Q: The target is a GntR family regulatory protein from Micromonosporaceae: MPAYTKKQRLIDTLTQRIESGEYPPGAKLPSGTELCAEFDVSRQVVRSAIDWLKARGLVEGAPGAGVFVRAQDPH

The starting binder is a nanobody, numbered sequentially along its chain: QVQLVESGGGLVQAGDSLRLSCAASGRTDSLKAMAWFRQAPGKEREFVAAIGLKVGITYYADSVRGRFTISKDNAKNTVNLRMNSLKSEDTAIYYCAARDVYDIRTLYRAEGYDYWGQGTQVTVSS

Computed backbone of the complex, before any changes:
Amino acid sequence: MPAYTKKQRLIDTLTQRIESGEYPPGAKLPSGTELCAEFDVSRQVVRSAIDWLKARGLVEGAPGAGVFVRAQDPH
Amino acid sequence: QVQLVESGGGLVQAGDSLRLSCAASGRTDSLKAMAWFRQAPGKEREFVAAIGLKVGITYYADSVRGRFTISKDNAKNTVNLRMNSLKSEDTAIYYCAARDVYDIRTLYRAEGYDYWGQGTQVTVSS
Repeated sequence: MPAYTKKQRLIDTLTQRIESGEYPPGAKLPSGTELCAEFDVSRQVVRSAIDWLKARGLVEGAPGAGVFVRAQDPH
Repeated sequence: QVQLVESGGGLVQAGDSLRLSCAASGRTDSLKAMAWFRQAPGKEREFVAAIGLKVGITYYADSVRGRFTISKDNAKNTVNLRMNSLKSEDTAIYYCAARDVYDIRTLYRAEGYDYWGQGTQVTVSS
């Protein structure tokens, strides 16, 4: 798809990994640095993608500890 | 093989709510996603909503976002579509579909689904 942005690819890939169980409930997501490198995106793009996942109830942040898959049902 | 049976369609007034159910039977343990599509007369079948069967992550067409809710009941292998604030443009045959793969990039495409129900008619009068 010609309009498929790097941000949307990041969001879709992380969502796919959560739904498939590659990232199970309680699992820590790769760090922001790791995600930047894996997806060849900026820190701002990673932050935006994580905010989207938080808004969907899929992940939660723990200051100083990282971003984790929520153990609760998604919205 | 997988068999899908829809229920809950009917004739309602604009603004009403309606709940569709889709029961999956047969070899359902391989199913990874289920979806609802709809087809109005003279139109192509269009995506309505989809849900992953492991975690339950949901997707919606823009035209139904905020009005429709897809949900699953894993114990019964059932997927439901709660349709609120119905409009005349929601009138269509609603089809349940299922597939063995969860691929978010193709979840909205009818061609990606291997199993289909017979459909249930929803008619919204103004």

A: Every structure and every effect on binding described here is a computed prediction, not a measurement.

Q: Good or bad for binding: tryptophan in place of both the binder's Ile57 and Arg109? Ile57, in the CDR2 loop, touches target Thr15, Ile18, Glu19, Leu58 and Pro74. Arg109, in CDR3, has no steady partner.

A: Bad, by prediction, so the starting design remains the running best. No reliable bound arrangement emerges. Tryptophan may be too bulky for Ile57's niche, though neither swap is tested alone.

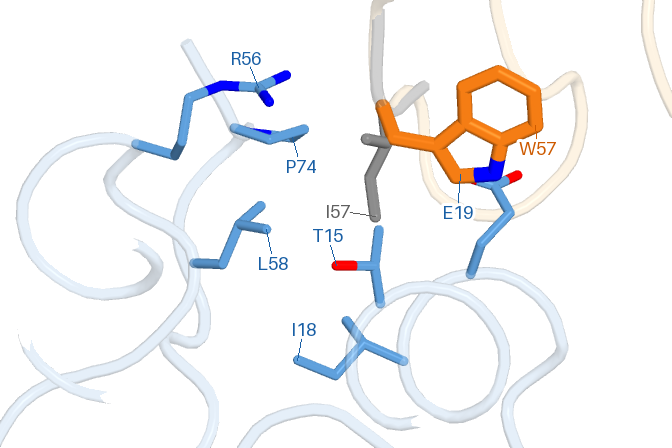
Tryptophan (orange) in place of Ile57 (gray), overlaid on the earlier pose near target Thr15, Ile18, Glu19 and Leu58 (blue). In every panel, a dashed line is a polar contact in that particular model; a bond that most other predictions lack is treated as absent in the text.

Q: How would binding shift with phenylalanine in place of Ile104? This CDR3 residue rests against target Asp12 and Thr15, and its backbone hydrogen-bonds to Gln16.

A: It is predicted to weaken, and the candidate's placement becomes uncertain. A large ring may fit poorly against this target helix.

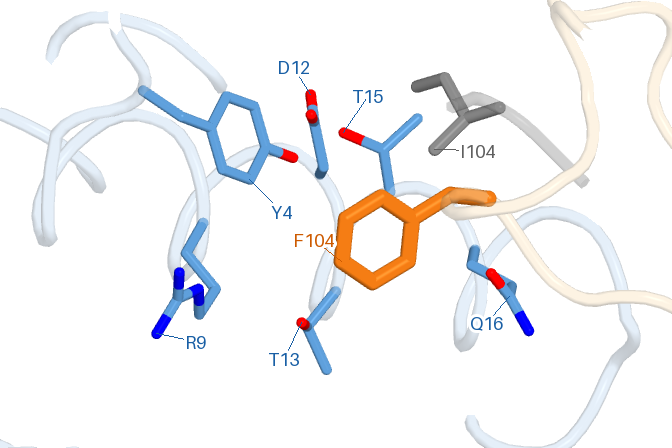
Phenylalanine in place of Ile104, near target Asp12, Thr15 and Gln16.

Q: Is a candidate with glutamine in place of Gly52 and valine in place of Tyr108 a poorer binder? Gly52 grazes target Glu19, and Tyr108 touches target Met1.

A: Yes, a poorer predicted binder, with no dependable fit. Glutamine might crowd CDR2, or valine might lose the tyrosine's contact.

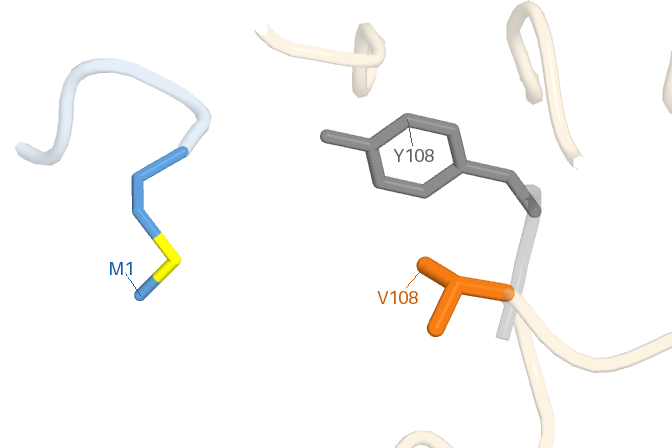
Valine in place of Tyr108, near target Met1.

Q: Binder Val55 touches target Glu19 and hydrogen-bonds to it through the backbone. With lysine in its place, does the binder hold on as well?

A: No, it is expected to hold less well, and its position is unresolved. Despite the nearby glutamate, a flexible, positively charged side chain seems unsuitable here.

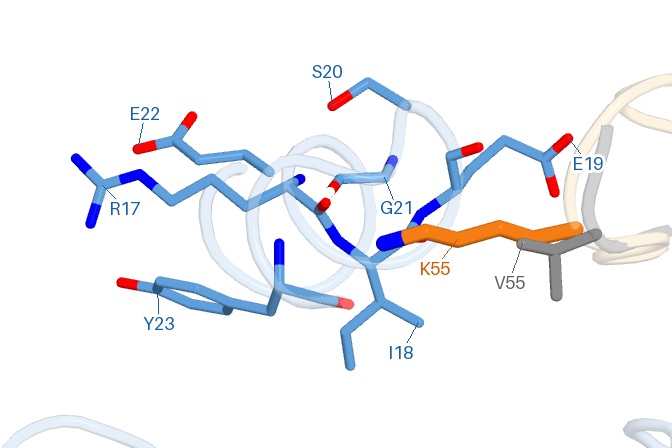
Lysine in place of Val55, overlaid on the earlier pose near target Ile18, Glu19 and Ser20.

Q: Stronger, weaker or no change: isoleucine in place of Val55, beside target Glu19, plus arginine in place of Ile57, against target Ile18 and Leu58?

A: Weaker, as computed, with no clear binding geometry. Arginine probably brings charge to a patch that prefers hydrocarbon, but the pairing leaves that unproven.

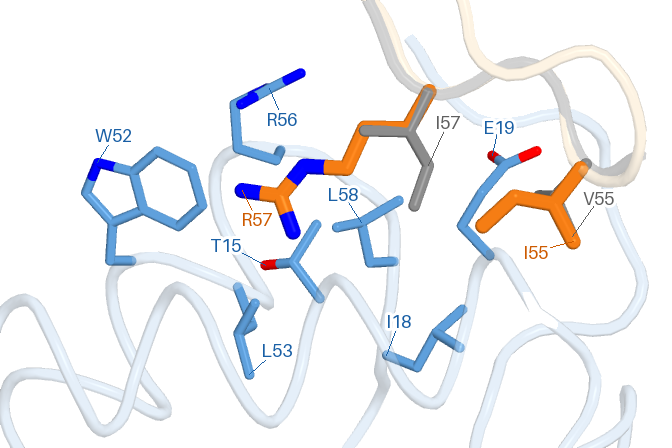
Arginine in place of Ile57 and isoleucine in place of Val55, overlaid on the earlier pose near target Ile18, Glu19 and Leu58.

Q: Is leucine in place of Ile104, against target Asp12 and Thr15, good or bad?

A: Neither, by prediction, so the running best stays. Leucine keeps isoleucine's contacts and adds packing against target Gln16, while binder Tyr102 loses its backbone hydrogen bond to that residue. The gain and loss may cancel.

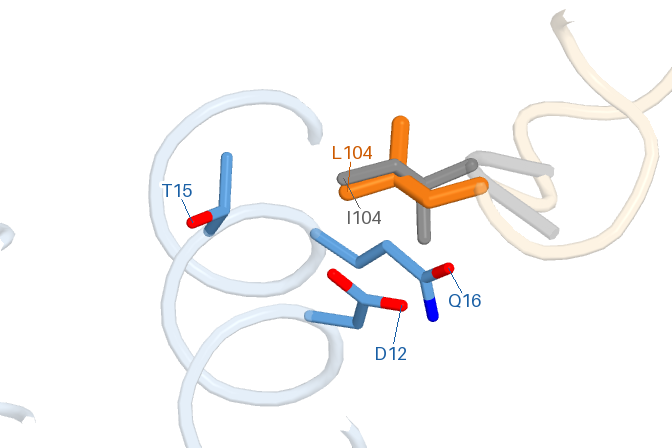
Leucine in place of Ile104, near target Asp12, Thr15 and Gln16.

Q: How would binding shift with isoleucine in place of Val55 and proline in place of Ile104? The old backbones hydrogen-bond to target Glu19 and Gln16, respectively.

A: It is predicted to strengthen, and both swaps enter the running best. Ile55 keeps its hold on target Glu19 and also reaches Pro25. Pro104 gives up the hydrogen bond but lies against target Asp12, Thr15 and Gln16. Extra nonpolar contact, a stiffer CDR3 or both could explain the gain.

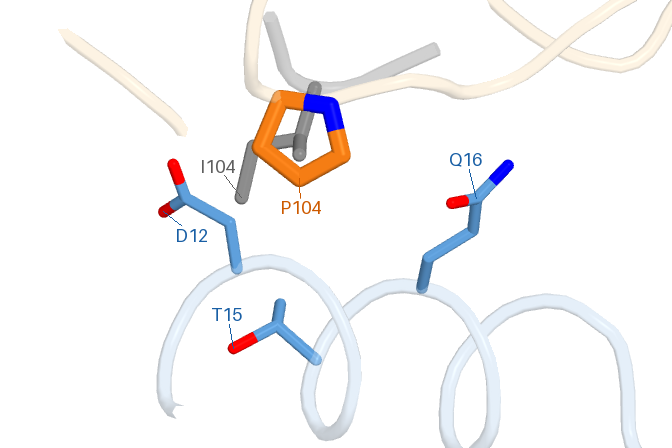
Proline in place of Ile104, near target Asp12, Thr15 and Gln16.

Q: Is the binder poorer with valine in place of Ile55 and isoleucine in place of Val101? Ile55 touches target Glu19 and Pro25, while Val101 only brushes target Gln16.

A: Yes, poorer as modelled. Val55 falls short of target Pro25 and Ile101 finds no steady partner, although binder Arg105 gains contact with target Asp12. Losing the Pro25 contact is a plausible cause.

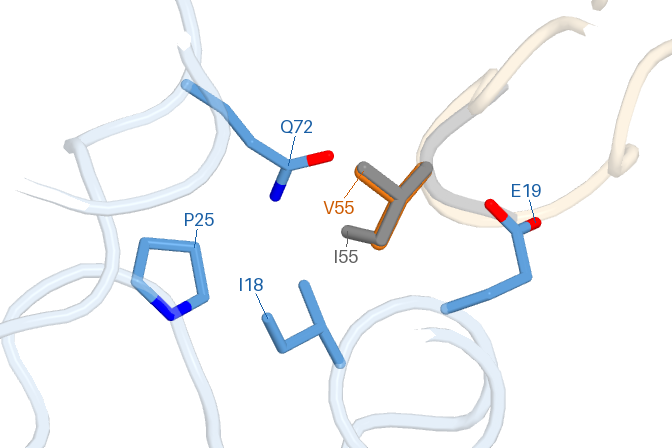
Valine in place of Ile55, near target Glu19 and Pro25.

Q: With asparagine in place of Gly52, which skims target Glu19, does the binder hold on as well as before?

A: No, its predicted hold is far weaker, and it cannot be placed reliably. This lone swap suggests that the loop needs glycine's small size or backbone freedom.

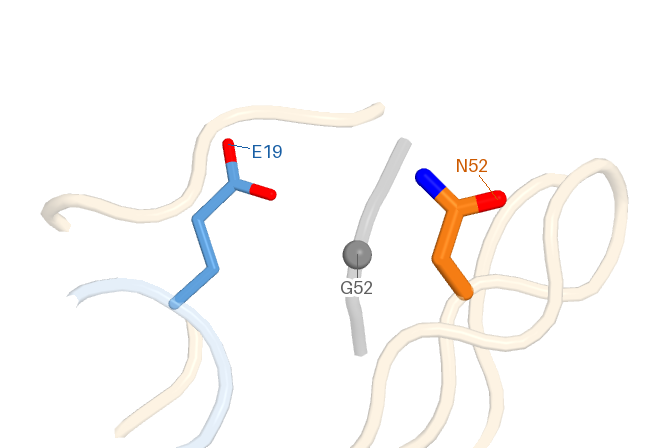
Asparagine in place of Gly52, near target Glu19.

Q: Stronger, weaker or no change: asparagine in place of Lys54 and histidine in place of Ile55? The old residues touch target Ser20 and Pro25, respectively, and both backbones bond to target Glu19.

A: Much weaker, by prediction, with no trustworthy contacts to inspect. These polar side chains may pack less well, but their effects cannot be separated.

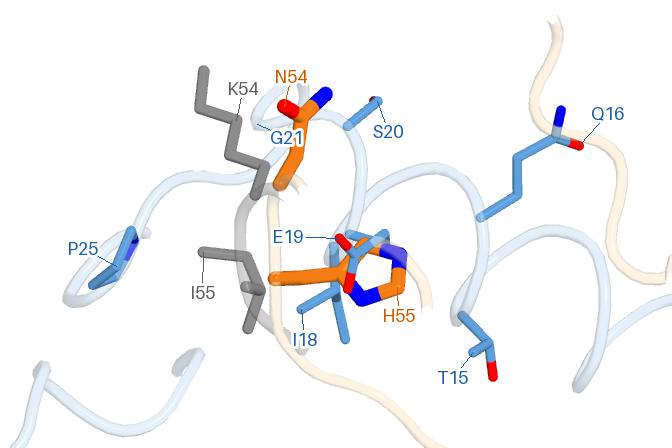
Asparagine in place of Lys54 and histidine in place of Ile55, overlaid on the earlier pose near target Glu19, Ser20 and Pro25.

Q: Good or bad: aspartate in place of Gly52 and serine in place of Asp103? The old residues lightly touch target Glu19 and Gln16, respectively.

A: Very bad for predicted binding, leaving the complex poorly defined. Aspartate could both crowd and repel target Glu19, and serine's share is unknown.

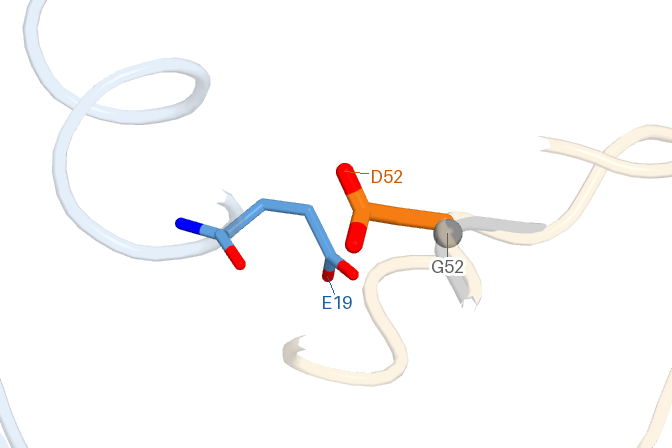
Aspartate in place of Gly52, overlaid on the earlier pose near target Glu19.

Q: How would binding shift with phenylalanine in place of Lys54, which touches target Ser20 and bonds through its backbone to target Glu19?

A: It is expected to strengthen, and Phe54 joins the running best. It keeps the hydrogen bond and covers target Gly21 as well as Ser20. A flat ring probably sits well over these small residues at the helix's end.

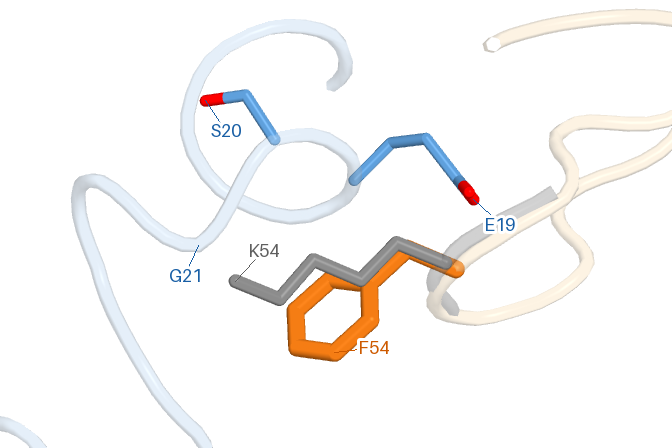
Phenylalanine in place of Lys54, near target Glu19, Ser20 and Gly21.

Q: Is a candidate with valine in place of Phe54 and glycine in place of Arg105 poorer than the running best? Phe54 covers target Ser20 and Gly21, and Arg105 leans on target Tyr4.

A: Yes, a poorer computed binder. Val54 contacts only target Glu19, and Gly105 merely grazes target Asp12. Lost packing at either position could be responsible.

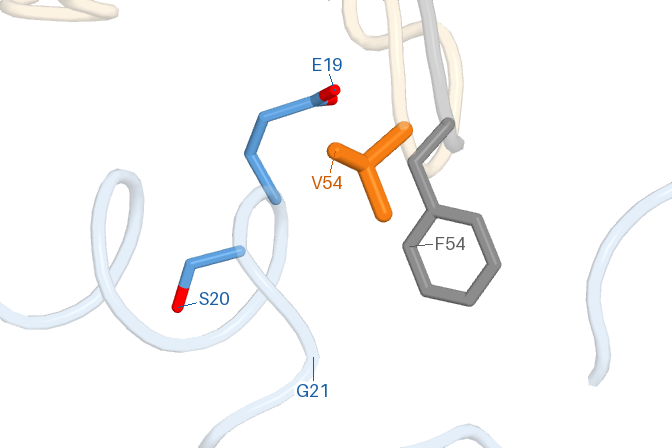
Valine in place of Phe54, near target Glu19, Ser20 and Gly21.

Q: Does the binder hold on as well with arginine in place of Ile57 and tyrosine in place of Pro104? Ile57 nestles among target Thr15, Ile18, Glu19 and Leu58, and Pro104 meets target Asp12 and Thr15.

A: No, it is predicted to hold far less well, with no convincing placement. Charge at binder position 57 and a bulky ring at 104 both echo earlier setbacks, so each may contribute.

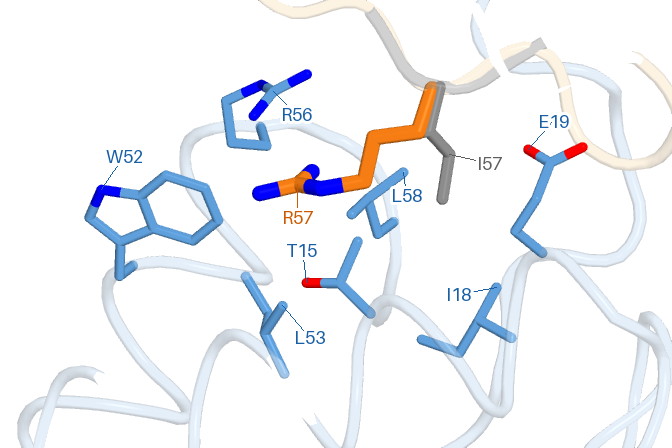
Arginine in place of Ile57, overlaid on the earlier pose near target Thr15, Ile18 and Leu58.

Q: Stronger, weaker or no change: valine in place of Ile55, which reaches target Pro25, and leucine in place of Ile57, which meets target Ile18 and Leu58?

A: Much weaker, as modelled, and the interface is unresolved. Both swaps keep hydrocarbon side chains, so length and branching probably matter too.

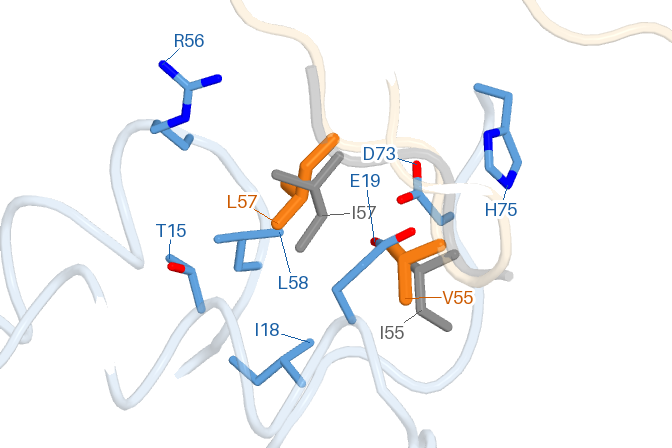
Valine in place of Ile55 and leucine in place of Ile57, near target Ile18, Glu19 and Leu58.

Q: Good or bad: serine in place of Pro104, against target Asp12 and Thr15, and tyrosine in place of Arg105, against target Tyr4?

A: Very bad, by prediction, with no reliable structure to show why. Serine may loosen CDR3, or removing arginine's charge near target Asp12 may hurt.

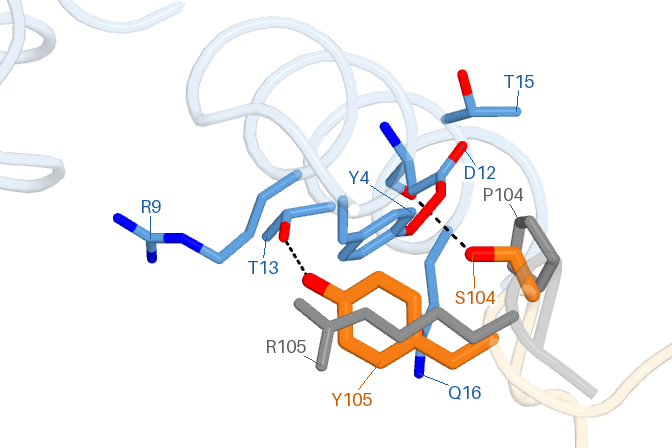
Serine in place of Pro104 and tyrosine in place of Arg105, near target Tyr4, Asp12 and Thr15.

Q: How would binding shift with glutamine in place of Ile57 and threonine in place of Pro104? Both old residues press against the target helix around Thr15.

A: It is predicted to weaken sharply, leaving the binder's position in doubt. Both swaps add polar groups where nonpolar packing seems preferred.

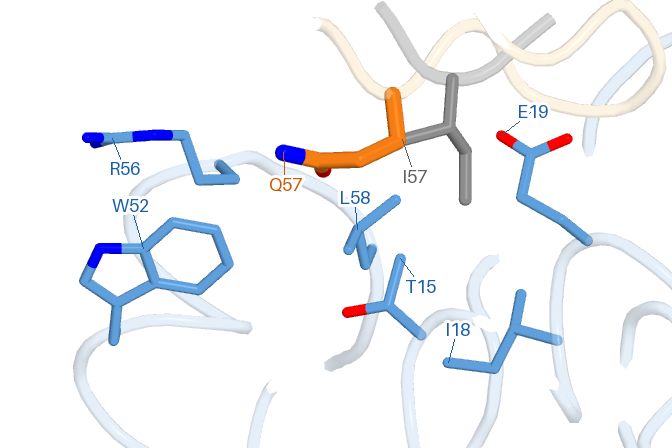
Glutamine in place of Ile57, near target Thr15, Ile18 and Leu58.

Q: Is the binder poorer with valine in place of both Phe54 and Ile55, which together cover target Glu19, Ser20, Gly21 and Pro25?

A: Yes, far poorer as computed, with no credible fit. Each valine allowed a defined interface in an earlier candidate, so shrinking both together may remove too much contact.

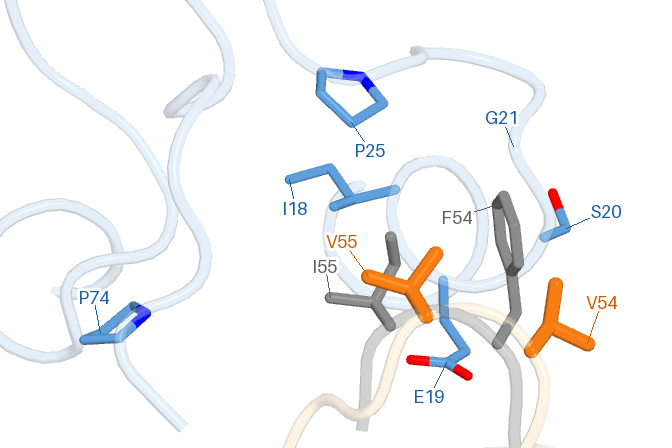
Valine in place of both Phe54 and Ile55, near target Glu19, Ser20, Gly21 and Pro25.

Q: Does the binder hold on as well with tyrosine in place of Ile55 and threonine in place of Tyr59? Ile55 touches target Glu19 and Pro25, while Tyr59 brushes target Asp12 and Thr15.

A: Yes, and even better by prediction, making this the running best. Tyr55 lies against target Ile18, Glu19, Pro25, Val69 and Gln72. It adds a backbone-to-backbone hydrogen bond with target Glu19 and another bond to the backbone of target Arg70. Thr59 has no steady partner, while binder Tyr102 gains contact with target Thr15. Tyr55's ring and hydroxyl probably drive the gain, though that swap is not tested alone.

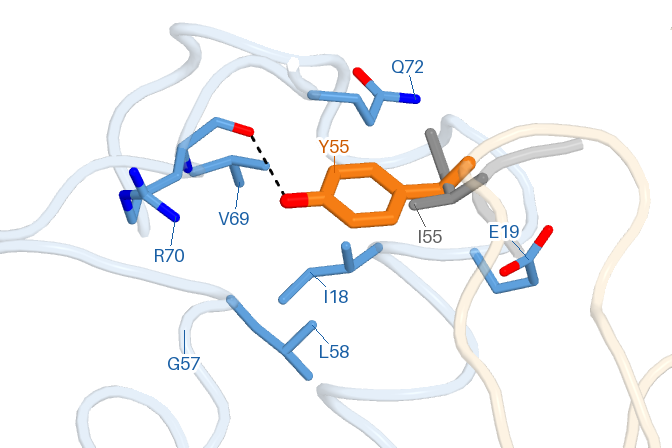
Tyrosine in place of Ile55, near target Ile18, Glu19, Val69, Arg70 and Gln72.

Q: Which design is best overall?

A: The one carrying Phe54, Tyr55, Thr59 and Pro104. It is predicted to bind far better than the start, with moderate confidence in its interface: QVQLVESGGGLVQAGDSLRLSCAASGRTDSLKAMAWFRQAPGKEREFVAAIGLFYGITTYADSVRGRFTISKDNAKNTVNLRMNSLKSEDTAIYYCAARDVYDPRTLYRAEGYDYWGQGTQVTVSS

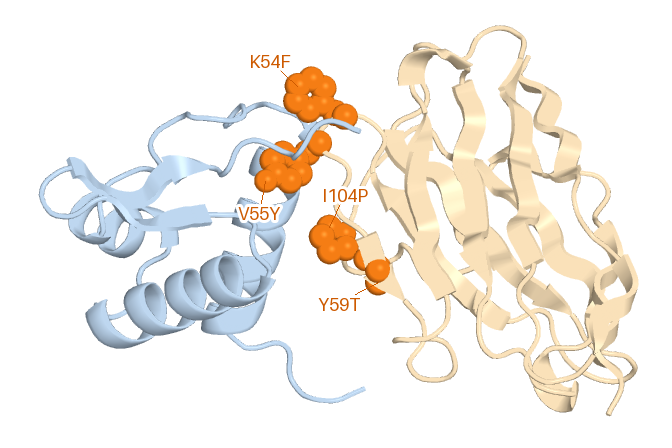
The whole final complex, with the target pale blue, the binder pale orange and side chains that differ from the start as orange spheres.

Q: What does this target want from a binder?

A: The predictions favor a CDR2 whose backbone, from positions 53 to 57, hydrogen-bonds to target Glu19, with binder Thr58 bonding to target Arg56. Around that anchor, they favor phenylalanine at 54 over target Ser20 and Gly21, tyrosine at 55 reaching target Pro25, Val69 and Arg70, and isoleucine at 57 against target Ile18 and Leu58.

In CDR3, they favor Tyr102 and a compact nonpolar residue such as proline at 104 along the target helix, with Arg105 against target Tyr4.

They disfavor replacing binder Gly52, lysine at 55 and aromatic rings at 104. On the less certain evidence of paired swaps, they also disfavor replacing Ile57, shrinking 54 or 55 to valine, and small polar residues at 104.